The target was an AhpC/TSA family protein with this sequence: MLISCNSTATNTNEIPDFNILLTDSSNFKTSSIPQGNPVAFVFFHPECDECQNETRDIINNIDKLKKINFYFISVASFKDIKSFKEQFGLTKYSNIVVGKDNMFSFPKFFEDANKIPFIAIFNRERKLKLILKGGFNADEVLEELKK

The starting antibody Fv, its heavy chain (HC) and light chain (LC) each numbered sequentially, was: VH: EVQLQESGPSLVKPSQTLSLTCSVTGDPITLHGWSWIRKFPGNKLEYMGYINFSGDTSYHPSLKSRISITRDTSKNQYYLQLNSVTTEDTATYYCARRPYEYWGQGTSVTVSS VL: DIVLTQSPATLSVTPGDSVSLSCRASQSVSIFLHWYQQKSHESPRLLIKYASTLHSGIPSRFSGSGSGTDFTLSINSVETEDFGMYFCQQILQELYTFGGGTKLEIK

Here is the predicted structure of the unmutated complex.
């Protein structure tokens, strides 16, 4: 078995700088993310059942996850992203932001972001700590973030 | 496990309304987006529109004045209504599940006087 | 609208040949392109999702590559069950579009 080294896609070790178009049509630059807390990018499609299940897992554990800043981002249409935000009640969580990756930037930073759902988690020092491709477990994530 | 089955008339007269039903088994229709796609004689596929998991719709601009897609979550069905049909609407009609399409078997519809 | 142009329109091959089918988009669709197979009297079947991800249950002789505007479906050692129509589909925009198809037929 050979591990290919020819991929041009790389996983960034630091939070990449890009724009998120929020559901109110305002722009949010990732450079504006507050320092001091872990950051999770959740790359999803609103109509993907695995994405919906993963979102339910996050919400069901939200009290444990209040120190993590979640950025739910998608390349899907605004209509579908707004429907997703509304259906899952994401507005009520101050640590959750939902928007569109309107410049198609996120897949450029992550080799496996062509598989959805895809989560990249950065620790308090803004270093990449975890990549999750399906299956969210709050206790495992929190344990890894302590290391 | 998810299955989609189209049903409706095989023959419709010009100027009438084409009405089709897609019956879905295996998953609640509130979990996905659902599309109507048609294949013309000559193998050209046209994406007609969809209804998303929350019930919001989007339609192909060329059909926007004539098309309606609705759903009944209690019956786990969604519907196509295409008004004022002409012979140009003769095609095989498919329902399909988004975002990567799982297709029904298709139903052939002829528009003829 | 994003237009997808597939070439060739028809590809005649002998079982055992390896082939490549082209799909070109009129503007970038990033990785948001799928490939389907449709045999006579059947519904389309998903082969490749997101340009390069093999769908569950599809034989490994199928592969996809490309991003942006140029995409390729490859079939290594064509088998008799592979003859039929092949379509690409973009899913970047909320209203998807399809290519015109490539017919793979026996020489």
């Amino acid at each position: 078995m050979l591990i290919s080294c020819n991929s041009t896609a790389t996983n960034t070790n630091e939070i990449p700088d890009f724009n998120i178009l929020l559901t109110d049509s305002s722009n949010f630059k990732t450079s504006s993310i507050p320092q001091g807390n872990p950051v999770a990018f959740v790359f999803f499609h609103p109509e993907c059942d695995e994405c919906q299940n993963e979102t339910r897992d996050i919400i069901n554990n939200i009290d444990k996850l209040k120190k993590i800043n979640f950025y739910f981002i998608s390349v899907a249409s605004f209509k579908d992203i707004k429907s997703f935000k509304e259906q899952f009640g994401l507005t009520k969580y101050s640590n959750i932001v939902v928007g569109k990756d309107n410049m198609f930037s996120f897949p450029k930073f992550f080799e496996d972001a062509n598989k959805i759902p895809f989560i990249a988690i950065f620790n308090r020092e803004r270093k990449l700590k975890l990549i999750l491709k399906g299956g969210f477990n709050a206790d495992e994530v929190l344990e890894e973030l302590k290391k | 496990e998810v299955q989609l089955q189209e049903s409706g008339p095989s023959l419709v007269k010009p100027s009438q309304t084409l009405s089709l039903t897609c019956s879905v088994t295996g998953d609640p229709i509130t979990l996905h987006g659902w599309s109507w796609i048609r294949k013309f004689p000559g193998n050209k596929l046209e994406y007609m529109g969809y209804i998303n998991f929350s019930g919001d719709t989007s339609y192909h601009p060329s059909l926007k004045s004539r098309i309606s897609i609705t759903r009944d979550t209690s019956k786990n069905q969604y519907y196509l209504q295409l008004n004022s049909v002409t012979t140009e609407d003769t095609a095989t009609y498919y329902c399909a599940r988004r975002p990567y399409e799982y297709w029904g078997q298709g139903t052939s519809v002829t528009v003829s006087s | 609208d994003i237009v997808l142009t597939q070439s060739p329109a028809t590809l005649s091959v002998t079982p055992g040949d390896s082939v490549s089918l082209s799909c070109r988009a009129s503007q970038s669709v990033s990785i948001f392109l799928h490939w389907y197979q449709q045999k006579s009297h059947e519904s389309p079947r998903l082969l490749i999702k997101y340009a390069s991800t093999l769908h569950s249950g599809i034989p490994s002789r199928f592969s996809g590559s490309g991003s942006g505007t140029d995409f390729t479906l490859s079939i290594n050692s064509v088998e008799t069950e592979d003859f039929g129509m092949y379509f690409c589909q973009q899913i970047l925009q909320e209203l998807y579009t399809f290519g015109g198809g490539t017919k793979l037929e026996i020489k």

All structures and outcomes here are predictions, with no binding experiment behind them.

## Candidate 1

HC Tyr50Phe scored far below the starting design, the first incumbent. The tyrosine, in CDR-H2, had rested against target Asp80 and formed a hydrogen bond with it. Phenylalanine kept the ring but lacked the hydroxyl, and the complex could no longer be modelled reliably, suggesting that this bond helped anchor the starting arrangement.

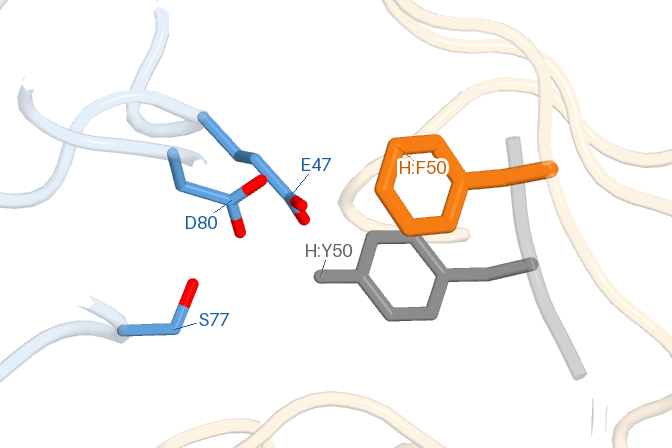
HC Tyr50Phe, with the old side chain in gray, the new one in orange, and target Glu47, Ser77 and Asp80 in blue. Each close-up shows one of several predicted models, with close polar atoms joined by dashes; the discussion ignores those that don't recur across predictions.

## Candidate 2

The calculation disfavored HC His32Gly. This CDR-H1 histidine had leaned on target Asp49, whereas glycine held no consistent contact. Hydrogen bonds from the HC Leu31 backbone to target Gln52 and from HC Asn52 to target Asp80 also disappeared, and HC Glu101 approached the similarly charged Asp49. These costs apparently outweighed gains such as a salt bridge between LC Lys49 and target Glu50.

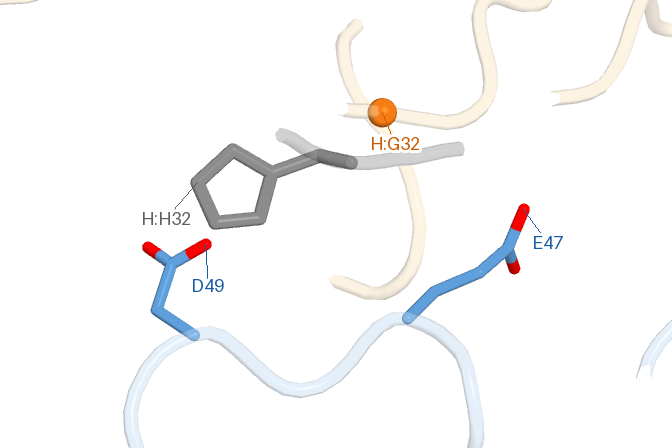
HC His32Gly beside target Glu47 and Asp49.

## Candidate 3

LC Phe32Ile came out far behind in the prediction. The CDR-L1 ring had packed against target Phe43 and Val75, and with isoleucine no dependable binding geometry emerged. A smaller, branched side chain probably could not cover this hydrophobic patch as a flat ring did.

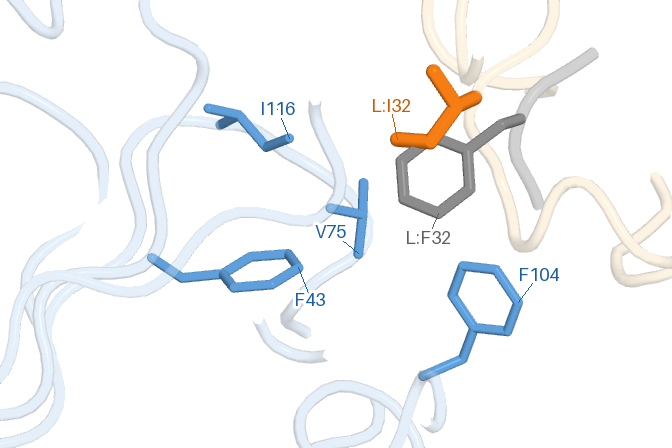
LC Phe32Ile with target Phe43, Val75, Phe104 and Ile116.

## Candidate 4

LC Ile31Ser scored below the incumbent. Isoleucine at this CDR-L1 position had lain against target Asn114, and serine kept that contact while adding a hydrogen bond. Because such bonds compete with water, the gain may not have repaid the loss of nonpolar surface.

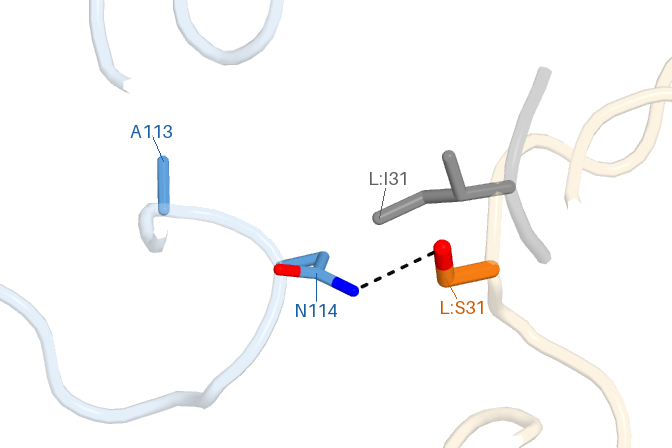
LC Ile31Ser near target Ala113 and Asn114.

## Candidate 5

HC Ser54Tyr was strongly disfavored by the calculation. The small CDR-H2 serine had only grazed target Ser83 and Gln87, and the tyrosine variant could not be placed with confidence. Crowding against the target helix was a possible cause, though no contact established it.

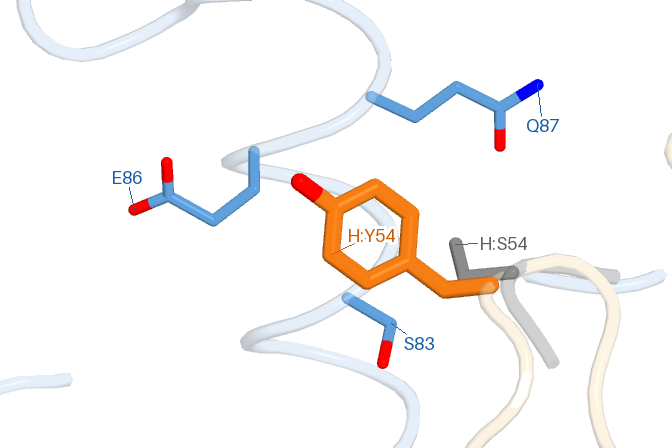
HC Ser54Tyr beside target Ser83, Glu86 and Gln87.

## Candidate 6

LC Leu92Ile came out far ahead in the prediction and became the incumbent. Leucine in CDR-L3 had packed against target Phe104. Isoleucine kept that contact, reached target Val75 as well, and formed a backbone-to-backbone hydrogen bond with target Ser77.

Nearby, target His45 gained packing from LC Phe32 and hydrogen bonds from LC Tyr96 and the LC Ile91 backbone, while some HC contacts with target Pro46, Asp49 and Gln52 lapsed. Moving the side-chain branch closer to the backbone seemed to have seated the whole loop more snugly.

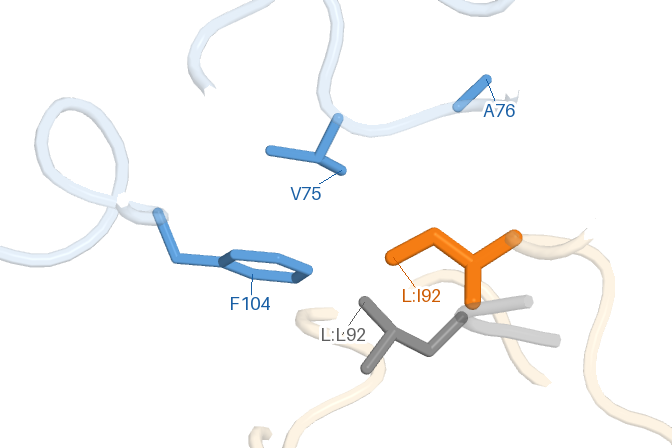
LC Leu92Ile with target Val75, Ala76 and Phe104.

## Candidate 7

Together, HC Tyr100His, LC Tyr50Phe and LC Ile91Thr scored above the incumbent, and all were carried forward. In CDR-H3, histidine gave up the tyrosine's hydrogen bond to target Asp49. In CDR-L2, phenylalanine extended the ring's packing from target Ile116 to His45 and Cys48. In CDR-L3, threonine preserved the packing and backbone bond to His45 and added a side-chain hydrogen bond.

Elsewhere, HC Asn52 lost its bonds to target Asp80 and Ser83, while the HC Leu31 backbone found target Gln87. Closer engagement of His45 plausibly helped, but no edit could be credited alone.

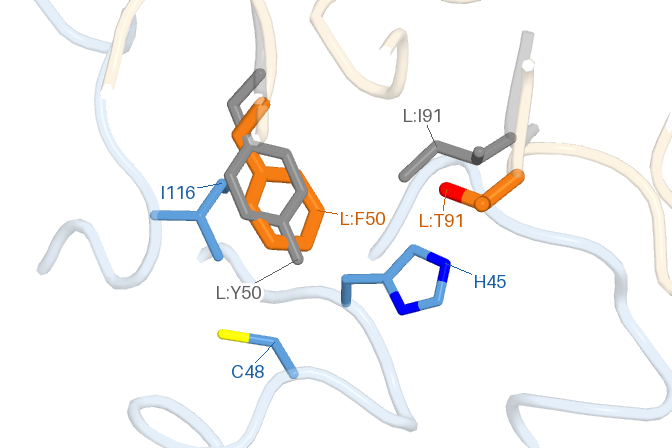
LC Tyr50Phe and LC Ile91Thr with target His45, Cys48 and Ile116.

## Candidate 8

With LC Thr53Arg, the design scored far below the incumbent. The CDR-L2 threonine had made only glancing contact with target Lys115, and arginine left the binding geometry uncertain. Its bulk, or its positive charge near the lysine, may have been unwelcome.

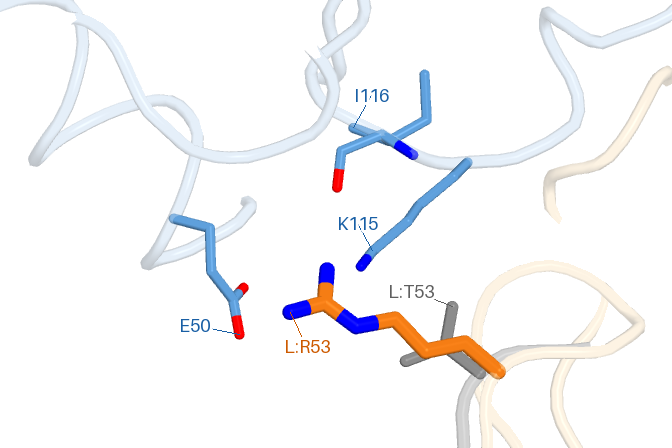
LC Thr53Arg laid onto the earlier design's pose, near target Glu50, Lys115 and Ile116.

## Candidate 9

The calculation favored HC Pro99Asn, making this candidate the incumbent. Proline in CDR-H3 had rested on target Glu47. Asparagine instead lay against target Asp49 and hydrogen-bonded to it, offering the carboxylate a donor that proline lacks. This appeared to outweigh losses that included the hydrogen bonds from LC Tyr96 to target Glu47 and from HC Tyr50 to target Asp80. The latter bond, seemingly important at the start, was evidently dispensable in this arrangement.

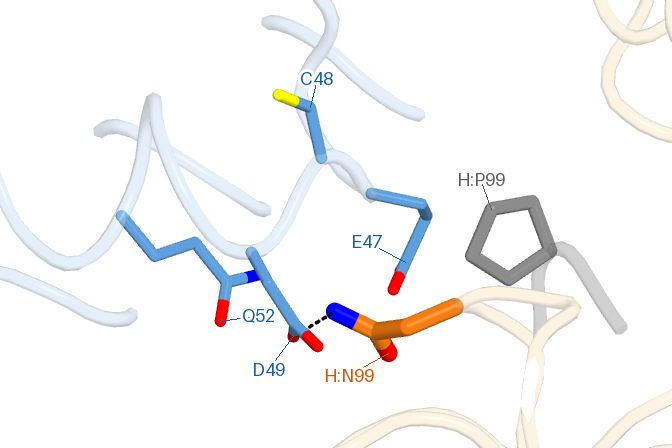
HC Pro99Asn with target Glu47, Cys48, Asp49 and Gln52.

## Candidate 10

The combination of HC Arg98Tyr, LC Ser28Thr and LC Phe32Val came out far behind. HC Arg98 had formed salt bridges with target Glu47 and Asp80, LC Phe32 had nestled among target His45, Val75, Ala76 and Ile116, and LC Ser28 had merely brushed target Phe104. No trustworthy complex was obtained. Loss of the charge or of the LC ring was the likeliest cause, but their effects could not be separated.

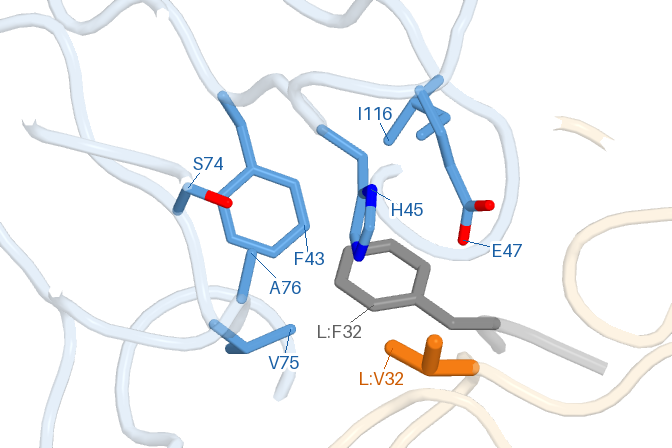
LC Phe32Val among target residues including His45, Val75, Ala76 and Ile116.

## Candidate 11

HC Phe53Met, LC Phe50Tyr and LC Thr53Arg were strongly disfavored as a set. Methionine in CDR-H2 kept the contacts with target Ser83 and Gln87 but lost Glu86. LC Tyr50 only skimmed target His45, Cys48 and Ile116, where phenylalanine had packed.

LC Arg53 did form a salt bridge with target Glu50 and a hydrogen bond to the Ile116 backbone. However, HC Arg98 lost its bridge to target Glu47, and HC Asn99 its bond to target Asp49. The new contacts apparently failed to compensate, though blame could not be assigned to one edit.

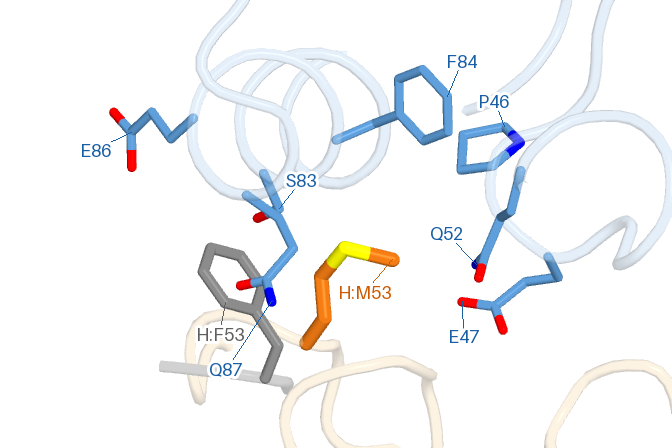
HC Phe53Met with target residues including Ser83, Phe84, Glu86 and Gln87.

## Candidate 12

LC Thr53Trp scored below the incumbent. Where threonine had scarcely reached target Lys115, tryptophan lay against Glu50, Lys115 and Ile116. The added contacts did not explain the decline, although the result with arginine alone also suggested that this site suited a small residue.

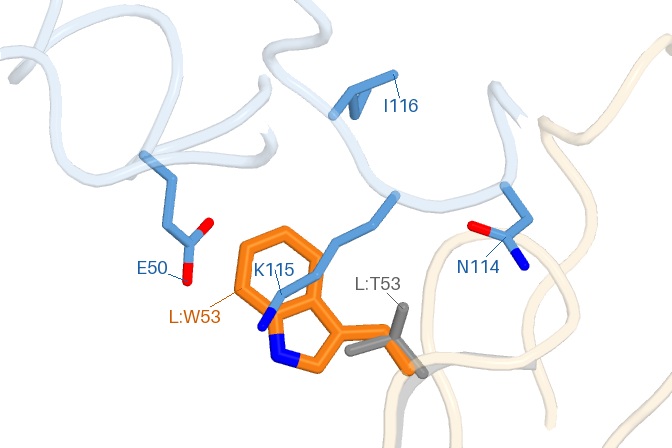
LC Thr53Trp beside target Glu50, Asn114, Lys115 and Ile116.

## Candidate 13

HC Thr57Ile came out about level with the incumbent and was not kept. Both residues at this CDR-H2 position only brushed target Lys79, so the change in polarity probably had little to act on.

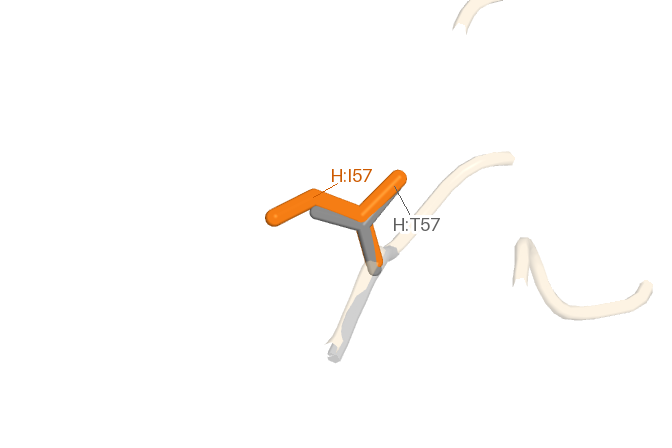
HC Thr57Ile, with no target residue close enough to be drawn.

## Candidate 14

LC Glu94Asp left the prediction essentially unchanged, and the incumbent stayed. The CDR-L3 glutamate had formed a salt bridge with target Lys79, while the shorter aspartate hardly reached Ser77, Lys79 or Asp80. That bridge therefore seemed to contribute little.

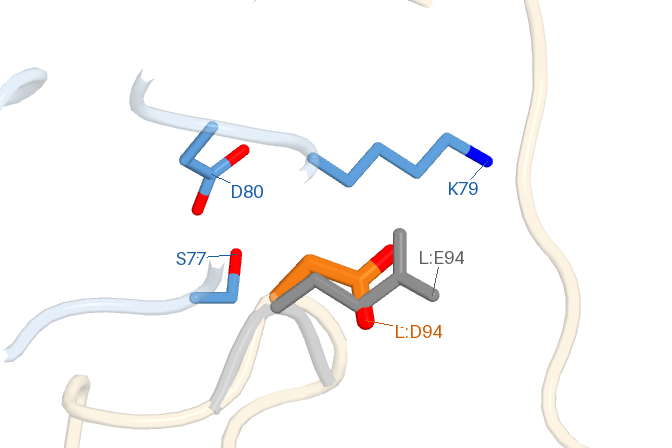
LC Glu94Asp near target Ser77, Lys79 and Asp80.

## Candidate 15

A candidate carrying HC Thr57Val, LC Phe32Trp and LC Phe50Tyr scored far below the incumbent. Valine, like threonine, made only marginal contact with target Lys79. Tryptophan gained target Phe43 but lost Ala76, and tyrosine held target Ile116 while releasing His45 and Cys48. LC Thr91 also lost its side-chain bond to His45. A poorer fit around that histidine was a reasonable explanation, with either aromatic edit or both possibly responsible.

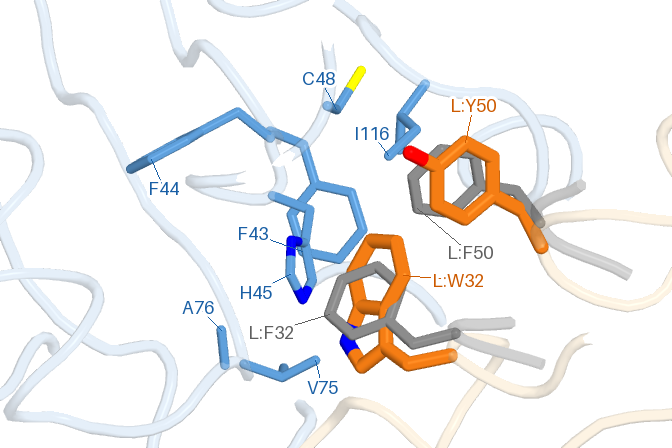
LC Phe32Trp and LC Phe50Tyr with target residues including Phe43, His45, Cys48 and Ile116.

## Candidate 16

The calculation strongly disfavored LC Ser30Lys. Serine in CDR-L1 had sat at the fringe of target Phe43, Val75 and Phe104, and the lysine variant yielded no convincing docked structure. A long, charged side chain was probably a poor match for this hydrophobic patch.

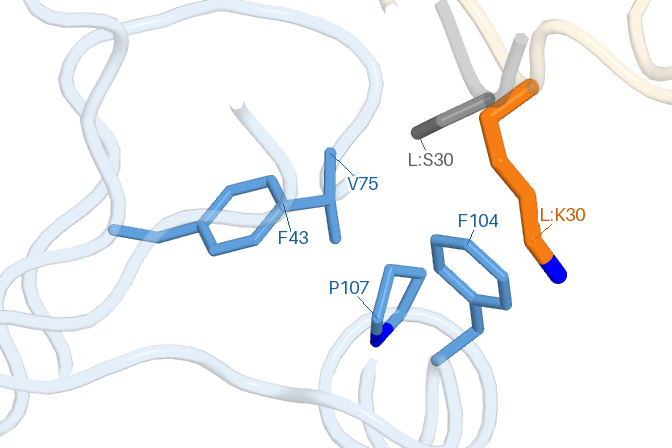
LC Ser30Lys near target Phe43, Val75, Phe104 and Pro107.

## What the predictions favored

Candidate 9 was the best design overall and scored far above the start, with a confidently modelled interface. It carried HC Pro99Asn, HC Tyr100His, LC Tyr50Phe, LC Ile91Thr and LC Leu92Ile.

Its sequence was: VH: EVQLQESGPSLVKPSQTLSLTCSVTGDPITLHGWSWIRKFPGNKLEYMGYINFSGDTSYHPSLKSRISITRDTSKNQYYLQLNSVTTEDTATYYCARRNHEYWGQGTSVTVSS VL: DIVLTQSPATLSVTPGDSVSLSCRASQSVSIFLHWYQQKSHESPRLLIKFASTLHSGIPSRFSGSGSGTDFTLSINSVETEDFGMYFCQQTIQELYTFGGGTKLEIK

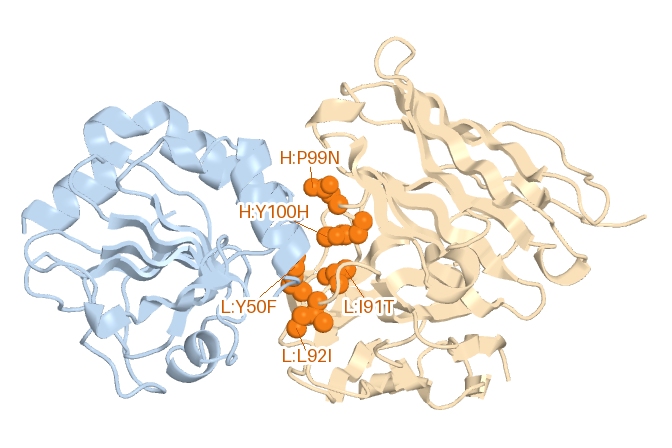
The whole final complex, with the target in pale blue, the binder in pale orange and side chains that differ from the start as orange spheres.

The predictions favored a closely fitted, largely nonpolar LC surface over target His45, Val75, Phe104 and Ile116. The clearest evidence supported isoleucine at LC 92 and phenylalanine at LC 32. Phenylalanine at LC 50 and a threonine hydroxyl at LC 91 also engaged His45, although they were gained only as part of a group. At LC 31, nonpolar packing against target Asn114 was preferred to a serine hydrogen bond.

The target's acidic residues were met by positive charges and hydrogen-bond donors: HC Arg98 at Glu47 and Asp80, HC Arg97 and HC Asn99 at Asp49, and LC Lys49 at Glu50. Of these, only the asparagine was tested alone. The ring of HC Phe53 covered the target helix at Ser83, Glu86 and Gln87.

The predictions argued against large side chains at the lightly touching positions HC 54, LC 30 and LC 53, and, in the starting design, against removing the HC Tyr50 hydroxyl or the HC His32 side chain. HC 57 and LC 94 tolerated the single edits tried. Overall, modest adjustments of shape and hydrogen bonding supplied the predicted gains, while added bulk at the rim was disfavored even when it made new contacts.